Student: The target is pirin from Actinomycetes: MTAPHAVADASPGEILLEEFMAPLGLSQNALGRALRVPPRRINEIVHGNRSITPDTALRLARYFGTSAQFWLGIQQNYDLATSQRALGELLDDISPHPGIAA

The starting minibinder is: MEEELIKELLRKLRSYVKTEKQRRAFYVLSLFAKENKEKFAELFEAVEKVEDIEVRERALRIIIKKPSKIIVEGRFGREVIEEAERER

Folding the sequences together gives this model.
Amino acid sequence: MTAPHAVADASPGEILLEEFMAPLGLSQNALGRALRVPPRRINEIVHGNRSITPDTALRLARYFGTSAQFWLGIQQNYDLATSQRALGELLDDISPHPGIAA
Amino acid sequence: MEEELIKELLRKLRSYVKTEKQRRAFYVLSLFAKENKEKFAELFEAVEKVEDIEVRERALRIIIKKPSKIIVEGRFGREVIEEAERER
Repeated sequence: MTAPHAVADASPGEILLEEFMAPLGLSQNALGRALRVPPRRINEIVHGNRSITPDTALRLARYFGTSAQFWLGIQQNYDLATSQRALGELLDDISPHPGIAA
Repeated sequence: MEEELIKELLRKLRSYVKTEKQRRAFYVLSLFAKENKEKFAELFEAVEKVEDIEVRERALRIIIKKPSKIIVEGRFGREVIEEAERER
């Protein structure tokens, strides 16, 4: 069975839009007002053109009743999966520190 | 104790994941469960007390379908089961 990369492949913007905003009936403008950020920030996150930063994660956490770590974790998992795919076999050129192997 | 119940709830919820949308919902729920163990343990206990297995299984499907409603609006236990009883 292939590893379930599809879970980590969901972008933070996709999760924000599809799993939070849409089911709760929140427009990008309404969320921007609620978070006290320009709606452009929400738009860019939703479209994958902006990462969820700690600042945004703290605001989302306050508004939705999660931890900031919840939002940062979503972003981190996505970034790791994306970077792992982009790096591919390049990581094999890095030898582990000798103390770890010894 | 709560960790064992949460683990069992997540295992049961994972068994209902068939679509990409459900996979995304399960991912969201699993990440949130780390932060709200008590609420998820209470939800699992409430679901497991339901004697009608069809109602119990529908409740699990509602949970996987509506993660934001559970996270934000606090639809735990009784409310989820009442909704499962109303649906076919």

All structures and binding outcomes here are computed predictions, not measurements.

Is R23E/S68G in the binder enhancing, neutral or detrimental for affinity?

Tutor: Strongly detrimental, by prediction. In the starting design, binder Arg23 rests against target Ala6 and Val7, while binder Ser68 hydrogen-bonds to the backbone of target Glu19 and touches Phe20 and Leu24. The variant cannot be placed reliably, so neither substitution can be singled out.

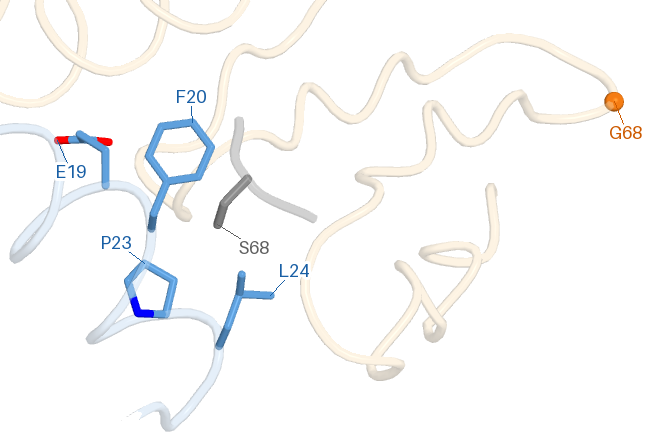
S68G, overlaid on the starting pose, with the old side chain gray, the new residue orange, and target Glu19, Phe20, Pro23 and Leu24 blue. Each close-up shows one of several predicted models, with close polar atoms joined by dashes; some don't hold up in repeat predictions, and the text doesn't count them.

Student: Does R23E/I71R make the association less stable?

Tutor: Yes, far less stable in the model, with no dependable binding arrangement. Binder Ile71 only grazes target Phe20, Phe64 and Thr66. Arginine may be unwelcome beside those aromatic rings, but the charge reversal at binder position 23 confounds that reading.

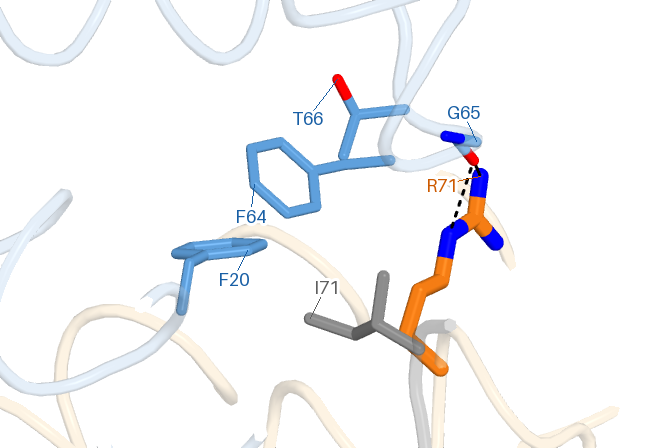
I71R beside target Phe20, Phe64, Gly65 and Thr66.

Student: If the incumbent, our best design so far, acquires R23Y/Y27R, which way does predicted binding move?

Tutor: Sharply downward. Binder Tyr27 lies against target Val7 and Ile15 and hydrogen-bonds to Asn77. Arginine probably substitutes poorly for a ring with a polar tip, although Arg23 changes too and the variant's placement is uncertain.

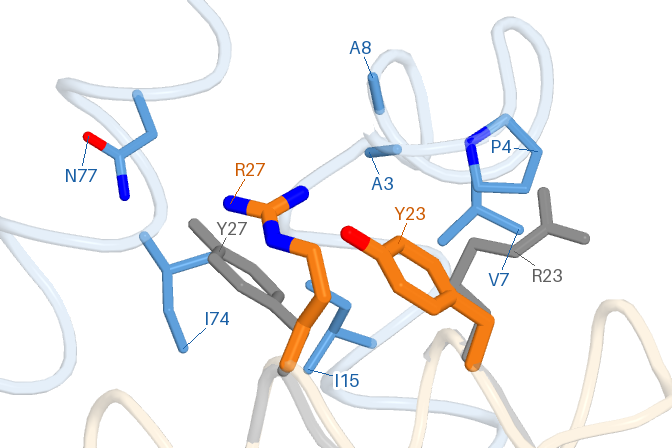
R23Y/Y27R near target Val7, Ile15, Ile74 and Asn77.

Student: Is R23E/L31F a gain or a loss?

Tutor: Seemingly neither; the prediction is a wash. Binder Phe31 keeps leucine's contacts with target Phe70 and Ile74 and adds Gly73. Binder Glu23 retains target Val7 but not Ala6, and binder Glu35 leaves target Phe70. R23E is therefore tolerable in at least this pairing.

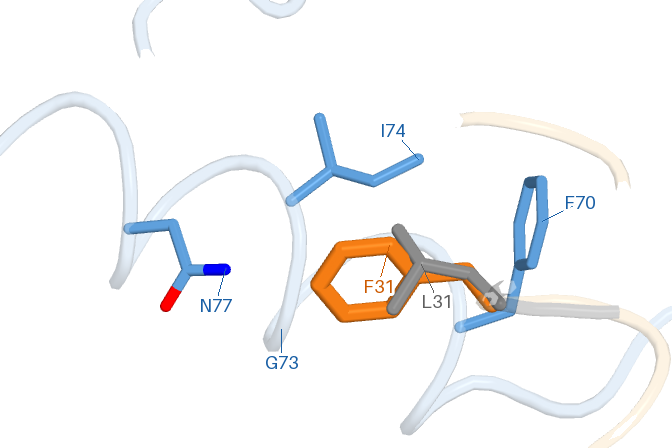
L31F with target Phe70, Gly73, Ile74 and Asn77.

Student: Is E35M/E73F a tighter or looser binder than the incumbent?

Tutor: Neither; modelled affinity is about level. Binder Met35 touches target Gln69 as well as Phe70, and binder Phe73 settles against target Leu24, which glutamate only brushes. The extra nonpolar contact brings no evident reward.

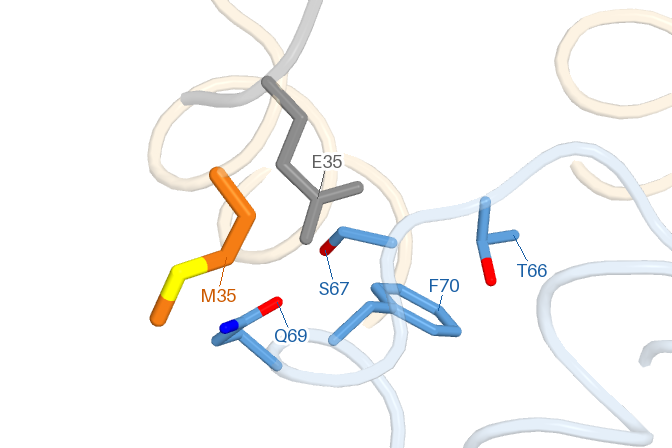
E35M with target Thr66, Ser67, Gln69 and Phe70.

Student: Does R24Y/Y27S outperform the incumbent?

Tutor: No, it is predicted to underperform badly. Binder Arg24 forms salt bridges with target Glu14 and Glu19, which tyrosine cannot make, and serine lacks the ring of binder Tyr27. Either loss might explain why no convincing complex emerges.

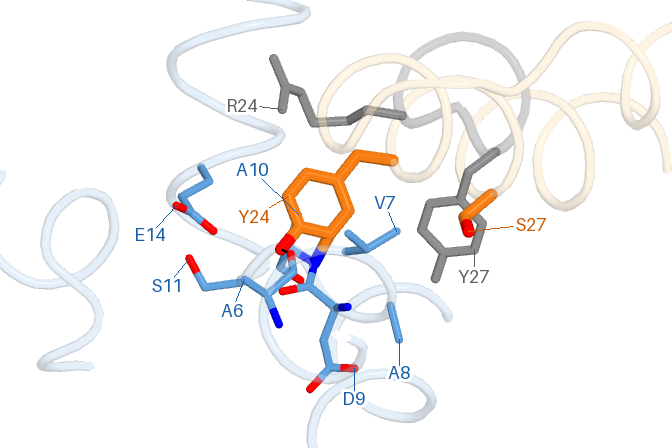
R24Y/Y27S near target Val7, Asp9, Ala10 and Glu14.

Student: How would you classify E20K/E35L?

Tutor: Neutral for computed affinity. Binder position 20 makes no lasting target contact with either charge. Binder Leu35, like methionine, keeps target Phe70 and adds Gln69 without apparent benefit. The starting design remains the incumbent.

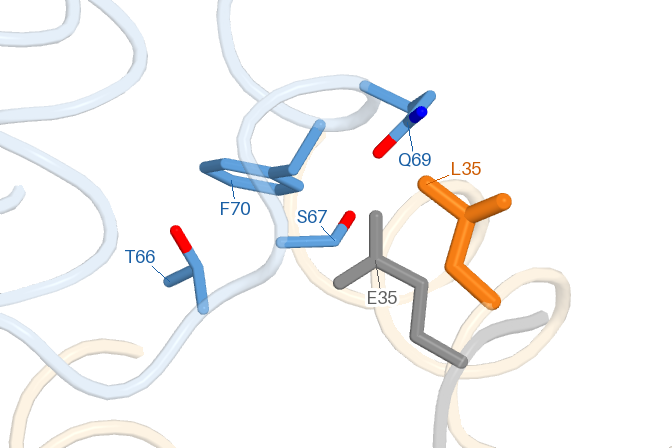
E35L beside target Thr66, Ser67, Gln69 and Phe70.

Student: Does N36D/I64L destabilize the association?

Tutor: No, the predicted association becomes much more stable, and this variant is the new incumbent. Binder Asn36, in a loop, has no consistent partner, whereas Asp36 nestles against target Thr66 and Ser67, hydrogen-bonding to the serine's backbone and side chain. Binder Lys39 also gains a hydrogen bond to the backbone of target Gly65.

A carboxylate is well suited to accepting bonds from a backbone amide and a hydroxyl. Since binder position 64 stays off the interface, Asp36 is the likelier cause, though Leu64 could help from within the binder.

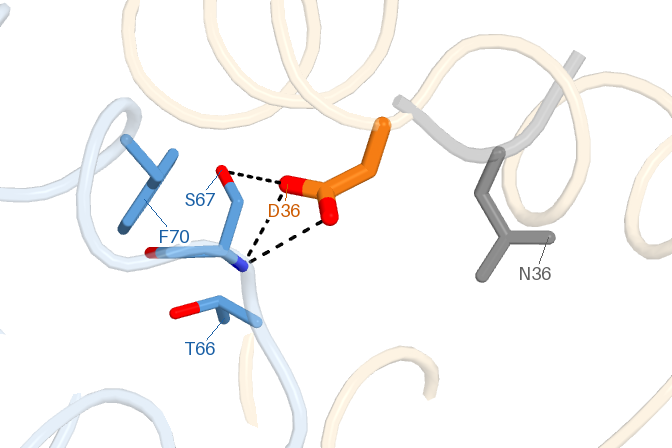
N36D with target Thr66, Ser67 and Phe70.

Student: Suppose this incumbent takes on R24S/S68N. Where does binding go?

Tutor: Steeply downward, the model suggests, with no trustworthy pose. Serine has neither the reach nor the charge for binder Arg24's salt bridges to target Glu14 and Glu19. Binder Asn68 may also crowd the spot where Ser68 meets target Glu19 and Phe20.

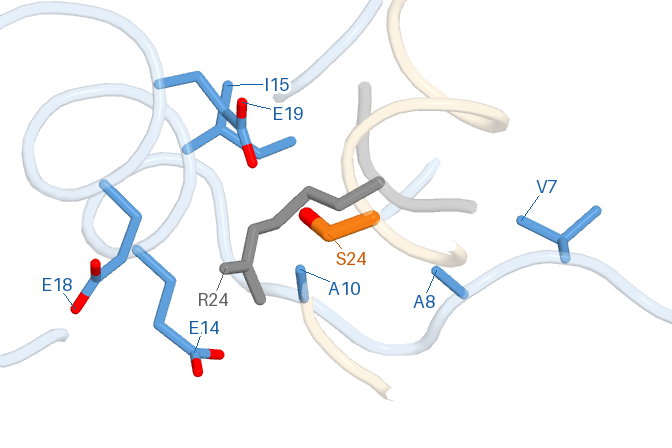
R24S among target Glu14, Ile15, Glu18 and Glu19.

Student: In your view, is I53E/S68G a gain or a loss?

Tutor: A large predicted gain, and both substitutions carry forward. Binder Gly68 gives up serine's contact with target Phe20 and bonds to target Glu19 backbone to backbone. Binder Lys69 now touches target Pro23, and binder Arg24 adds packing against target Glu14.

Removing the side chain plausibly lets the chains approach more closely. Yet S68G fares badly alongside R23E in the starting design, so context matters, and binder Glu53 may contribute although that position never steadily touches the target.

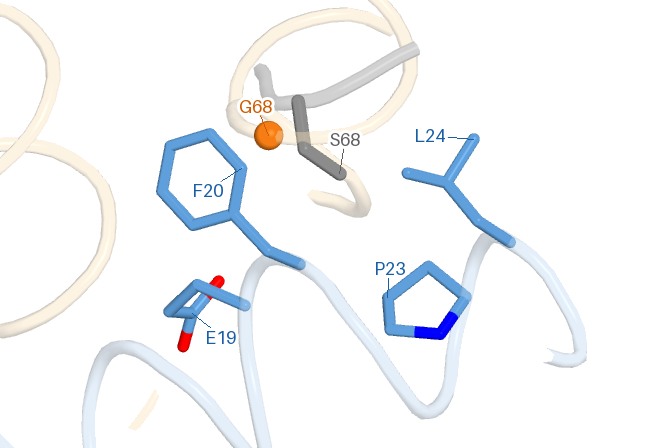
S68G with target Glu19, Phe20, Pro23 and Leu24.

Student: Relative to that incumbent, is K21Y/G68Y tighter or looser?

Tutor: Much looser, as modelled. Binder Tyr68 loses the backbone bond to target Glu19 and takes over target Pro23 and Leu24 from binder Lys69. Binder Ile71 picks up target Phe20, while binder position 21 only skims target Glu19 either way. Bulk in place of the glycine looks the likelier problem.

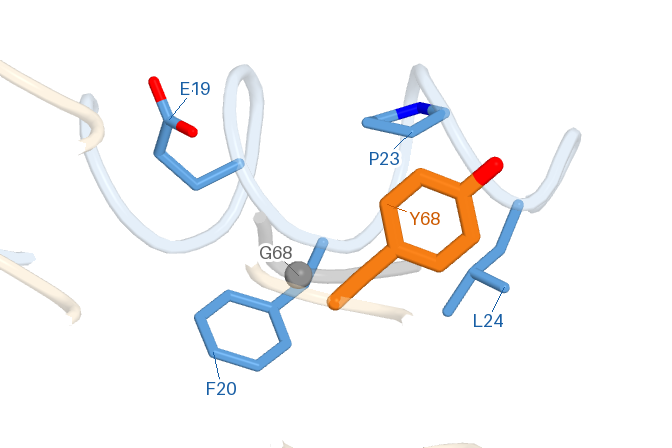
G68Y beside target Glu19, Phe20, Pro23 and Leu24.

Student: Does Y27N/P67N beat the incumbent at binding?

Tutor: No, the prediction puts it far behind. Binder Asn27 abandons target Val7, Ile15 and Asn77 and just grazes Asp9. Binder Asn67 hydrogen-bonds to target Glu19, where proline simply packs, but binder Arg24 loses target Glu18 and its salt bridge to Glu14. The tyrosine may help seat this whole stretch of helix.

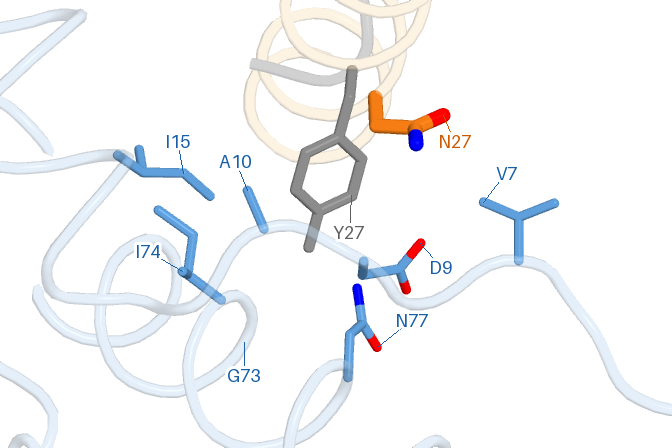
Y27N with target Val7, Asp9, Ile15 and Asn77.

Student: Is L31I/R75A enhancing, neutral or detrimental?

Tutor: Neutral in the prediction, so the incumbent stays. Binder Ile31 holds target Phe70 and Ile74 but not Gly73, and binder Phe32 slips off target Thr66. Binder position 75 has no regular partner before or after. Position 31 seems to allow some variety in hydrophobic shape.

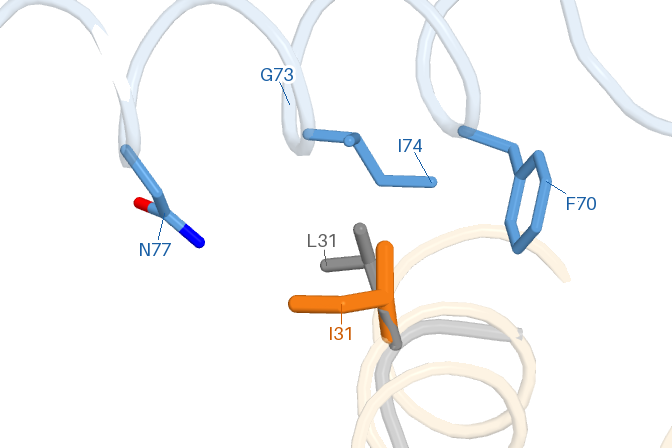
L31I with target Phe70, Gly73, Ile74 and Asn77.

Student: Is the complex less stable with E35D/R75K?

Tutor: Yes, it is expected to be much less stable. Binder Asp35 keeps target Phe70 but trades Gln69 for hydrogen bonds with Ser67. Meanwhile binder Val28, Leu31 and Phe32 lose target Phe70, Gly73 and Thr66, respectively. With binder position 75 still unengaged, the shorter acid may be pulling the helix away from its packing.

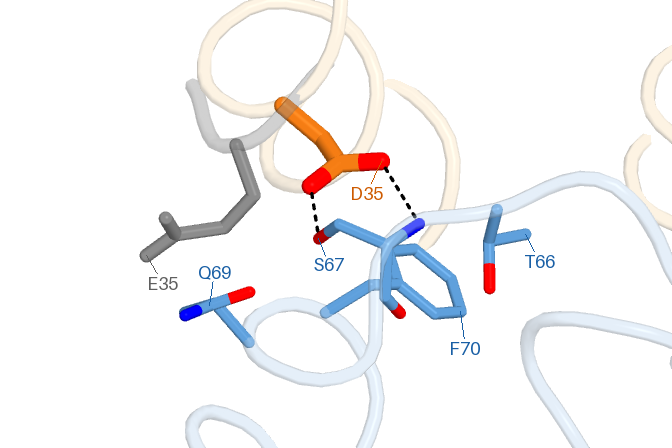
E35D with target Thr66, Ser67, Gln69 and Phe70.

Student: Which direction would binding move with E35L/K69E?

Tutor: Downward, according to the model. Binder Leu35 keeps target Phe70 but loses Gln69, and binder Leu31 loses target Gly73. Binder Glu69 touches target Pro23 and Leu24 just as lysine does. Because E35L is tolerated in an earlier pairing, I suspect the added negative charge near an acidic target helix, though the contacts do not settle it.

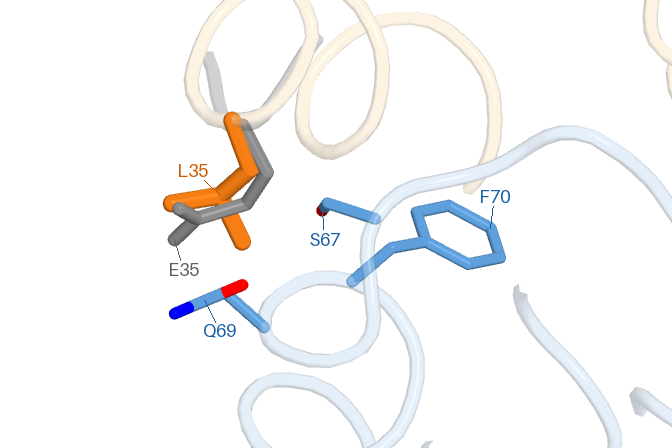
E35L near target Ser67, Gln69 and Phe70.

Student: Does P67F/E73L count as a gain or a loss?

Tutor: A predicted loss. Binder Phe67 adds target Phe20 to proline's contact with Glu19, but binder Gly68 loses its backbone bond and binder Tyr27 leaves target Ile15. Binder position 73 meets target Leu24 either way. Proline may help position the neighboring glycine.

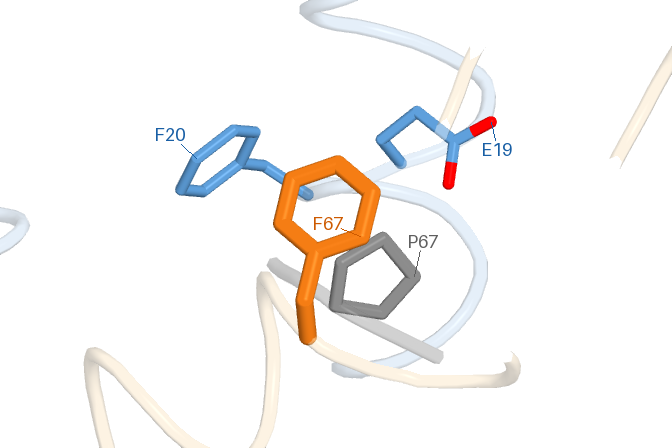
P67F beside target Glu19 and Phe20.

Student: Does F32M/D36L bind more tightly or more loosely?

Tutor: Far more loosely, by prediction. Binder Met32 preserves phenylalanine's contacts with target Thr66 and Phe70. Binder Leu36, however, forfeits the hydrogen bonds to target Ser67 and scarcely reaches Gly65, to which binder Lys39 no longer bonds. Binder Glu35 switches from target Gln69 to Ser67, apparently without compensating. This again suggests that Asp36 matters.

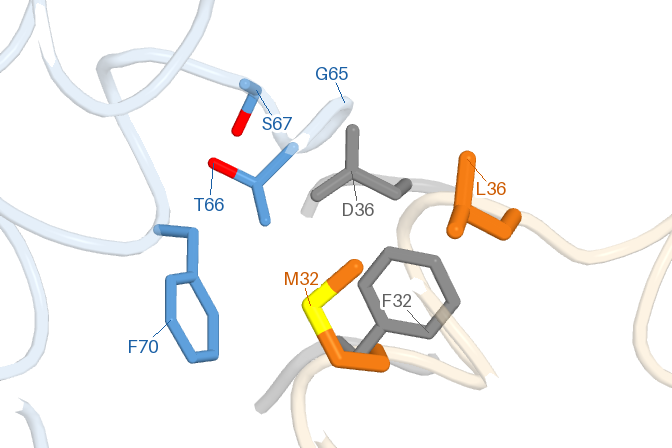
F32M/D36L with target Gly65, Thr66, Ser67 and Phe70.

Student: Does R24P/R75D outperform the incumbent?

Tutor: No, its computed binding is far weaker. Binder Pro24 touches only target Ala10, losing arginine's salt bridges and packing, and proline may distort the helix too. Binder Val28, Leu31 and Phe32 all shed packing as binder Glu35 engages target Ser67. Binder position 75 remains off the interface.

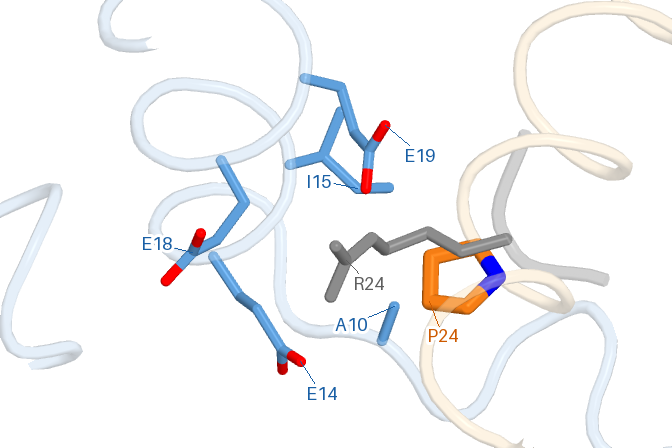
R24P among target Ala10, Glu14, Ile15, Glu18 and Glu19.

Student: How do you classify the effect of L31F/P67F?

Tutor: Strongly detrimental to modelled affinity. Binder Phe31 adds target Asn77 to leucine's contacts, while binder position 67 shifts from target Glu19 to Phe20. Binder Arg24, Phe32 and Val72 lose packing with target Glu14, Thr66 and Phe20, respectively. Both variants containing P67F fall behind, which casts suspicion on it, though the added rings may be more disruptive together.

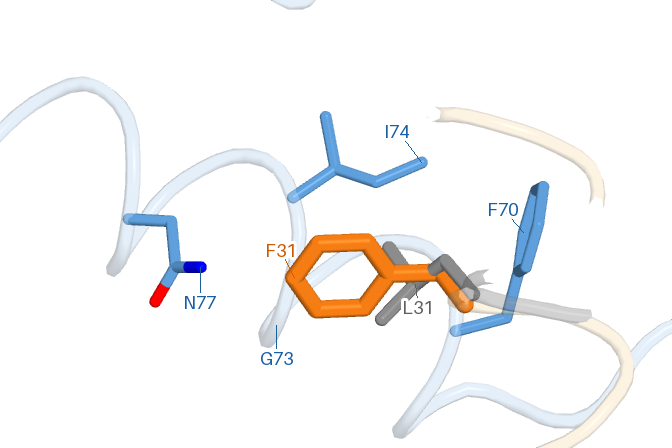
L31F beside target Phe70, Gly73, Ile74 and Asn77.

Student: Which design ranks best overall?

Tutor: The incumbent carrying N36D/I53E/I64L/S68G, predicted to bind far better than the start, with a confidently modelled interface: MEEELIKELLRKLRSYVKTEKQRRAFYVLSLFAKEDKEKFAELFEAVEKVEDEEVRERALRIILKKPGKIIVEGRFGREVIEEAERER

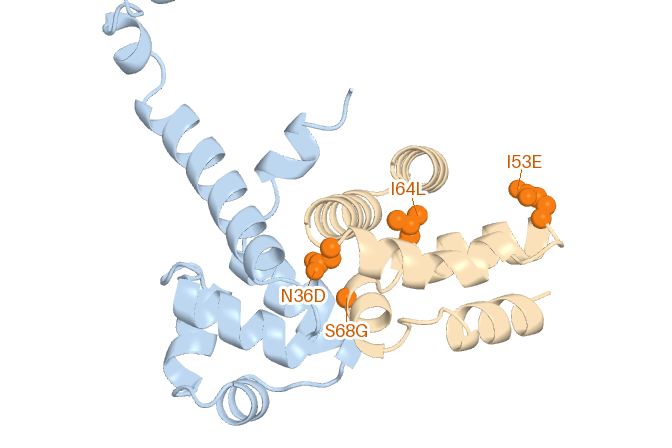
The final complex, with the target pale blue, the binder pale orange and side chains that differ from the start as orange spheres.

Student: What does this target want from a binder?

Tutor: The predictions favor a binder helix that combines charge with hydrophobic packing. Binder Arg24 bridges target Glu14 and Glu19, and binder Tyr27 covers target Val7 and Ile15 while bonding to Asn77. Nonpolar side chains at binder positions 28, 31 and 32 gather around target Phe70. Just beyond, they favor aspartate at binder position 36 for target Ser67, with binder Lys39 reaching the backbone of target Gly65.

On another helix, the preferred arrangement puts binder Pro67 and Gly68 against target Glu19, binder Lys69 over target Pro23 and Leu24, and binder Val72 against target Phe20, Leu24 and Phe64.

Since the substitutions come in pairs, individual lessons are inferences. Still, the predictions argue against replacing binder Arg24, Tyr27, Asp36 or Pro67, and against bulk at binder position 68, an acid at 69, arginine at 71 or aspartate at 35. An added contact seldom seems to pay when it displaces existing packing or hydrogen bonds.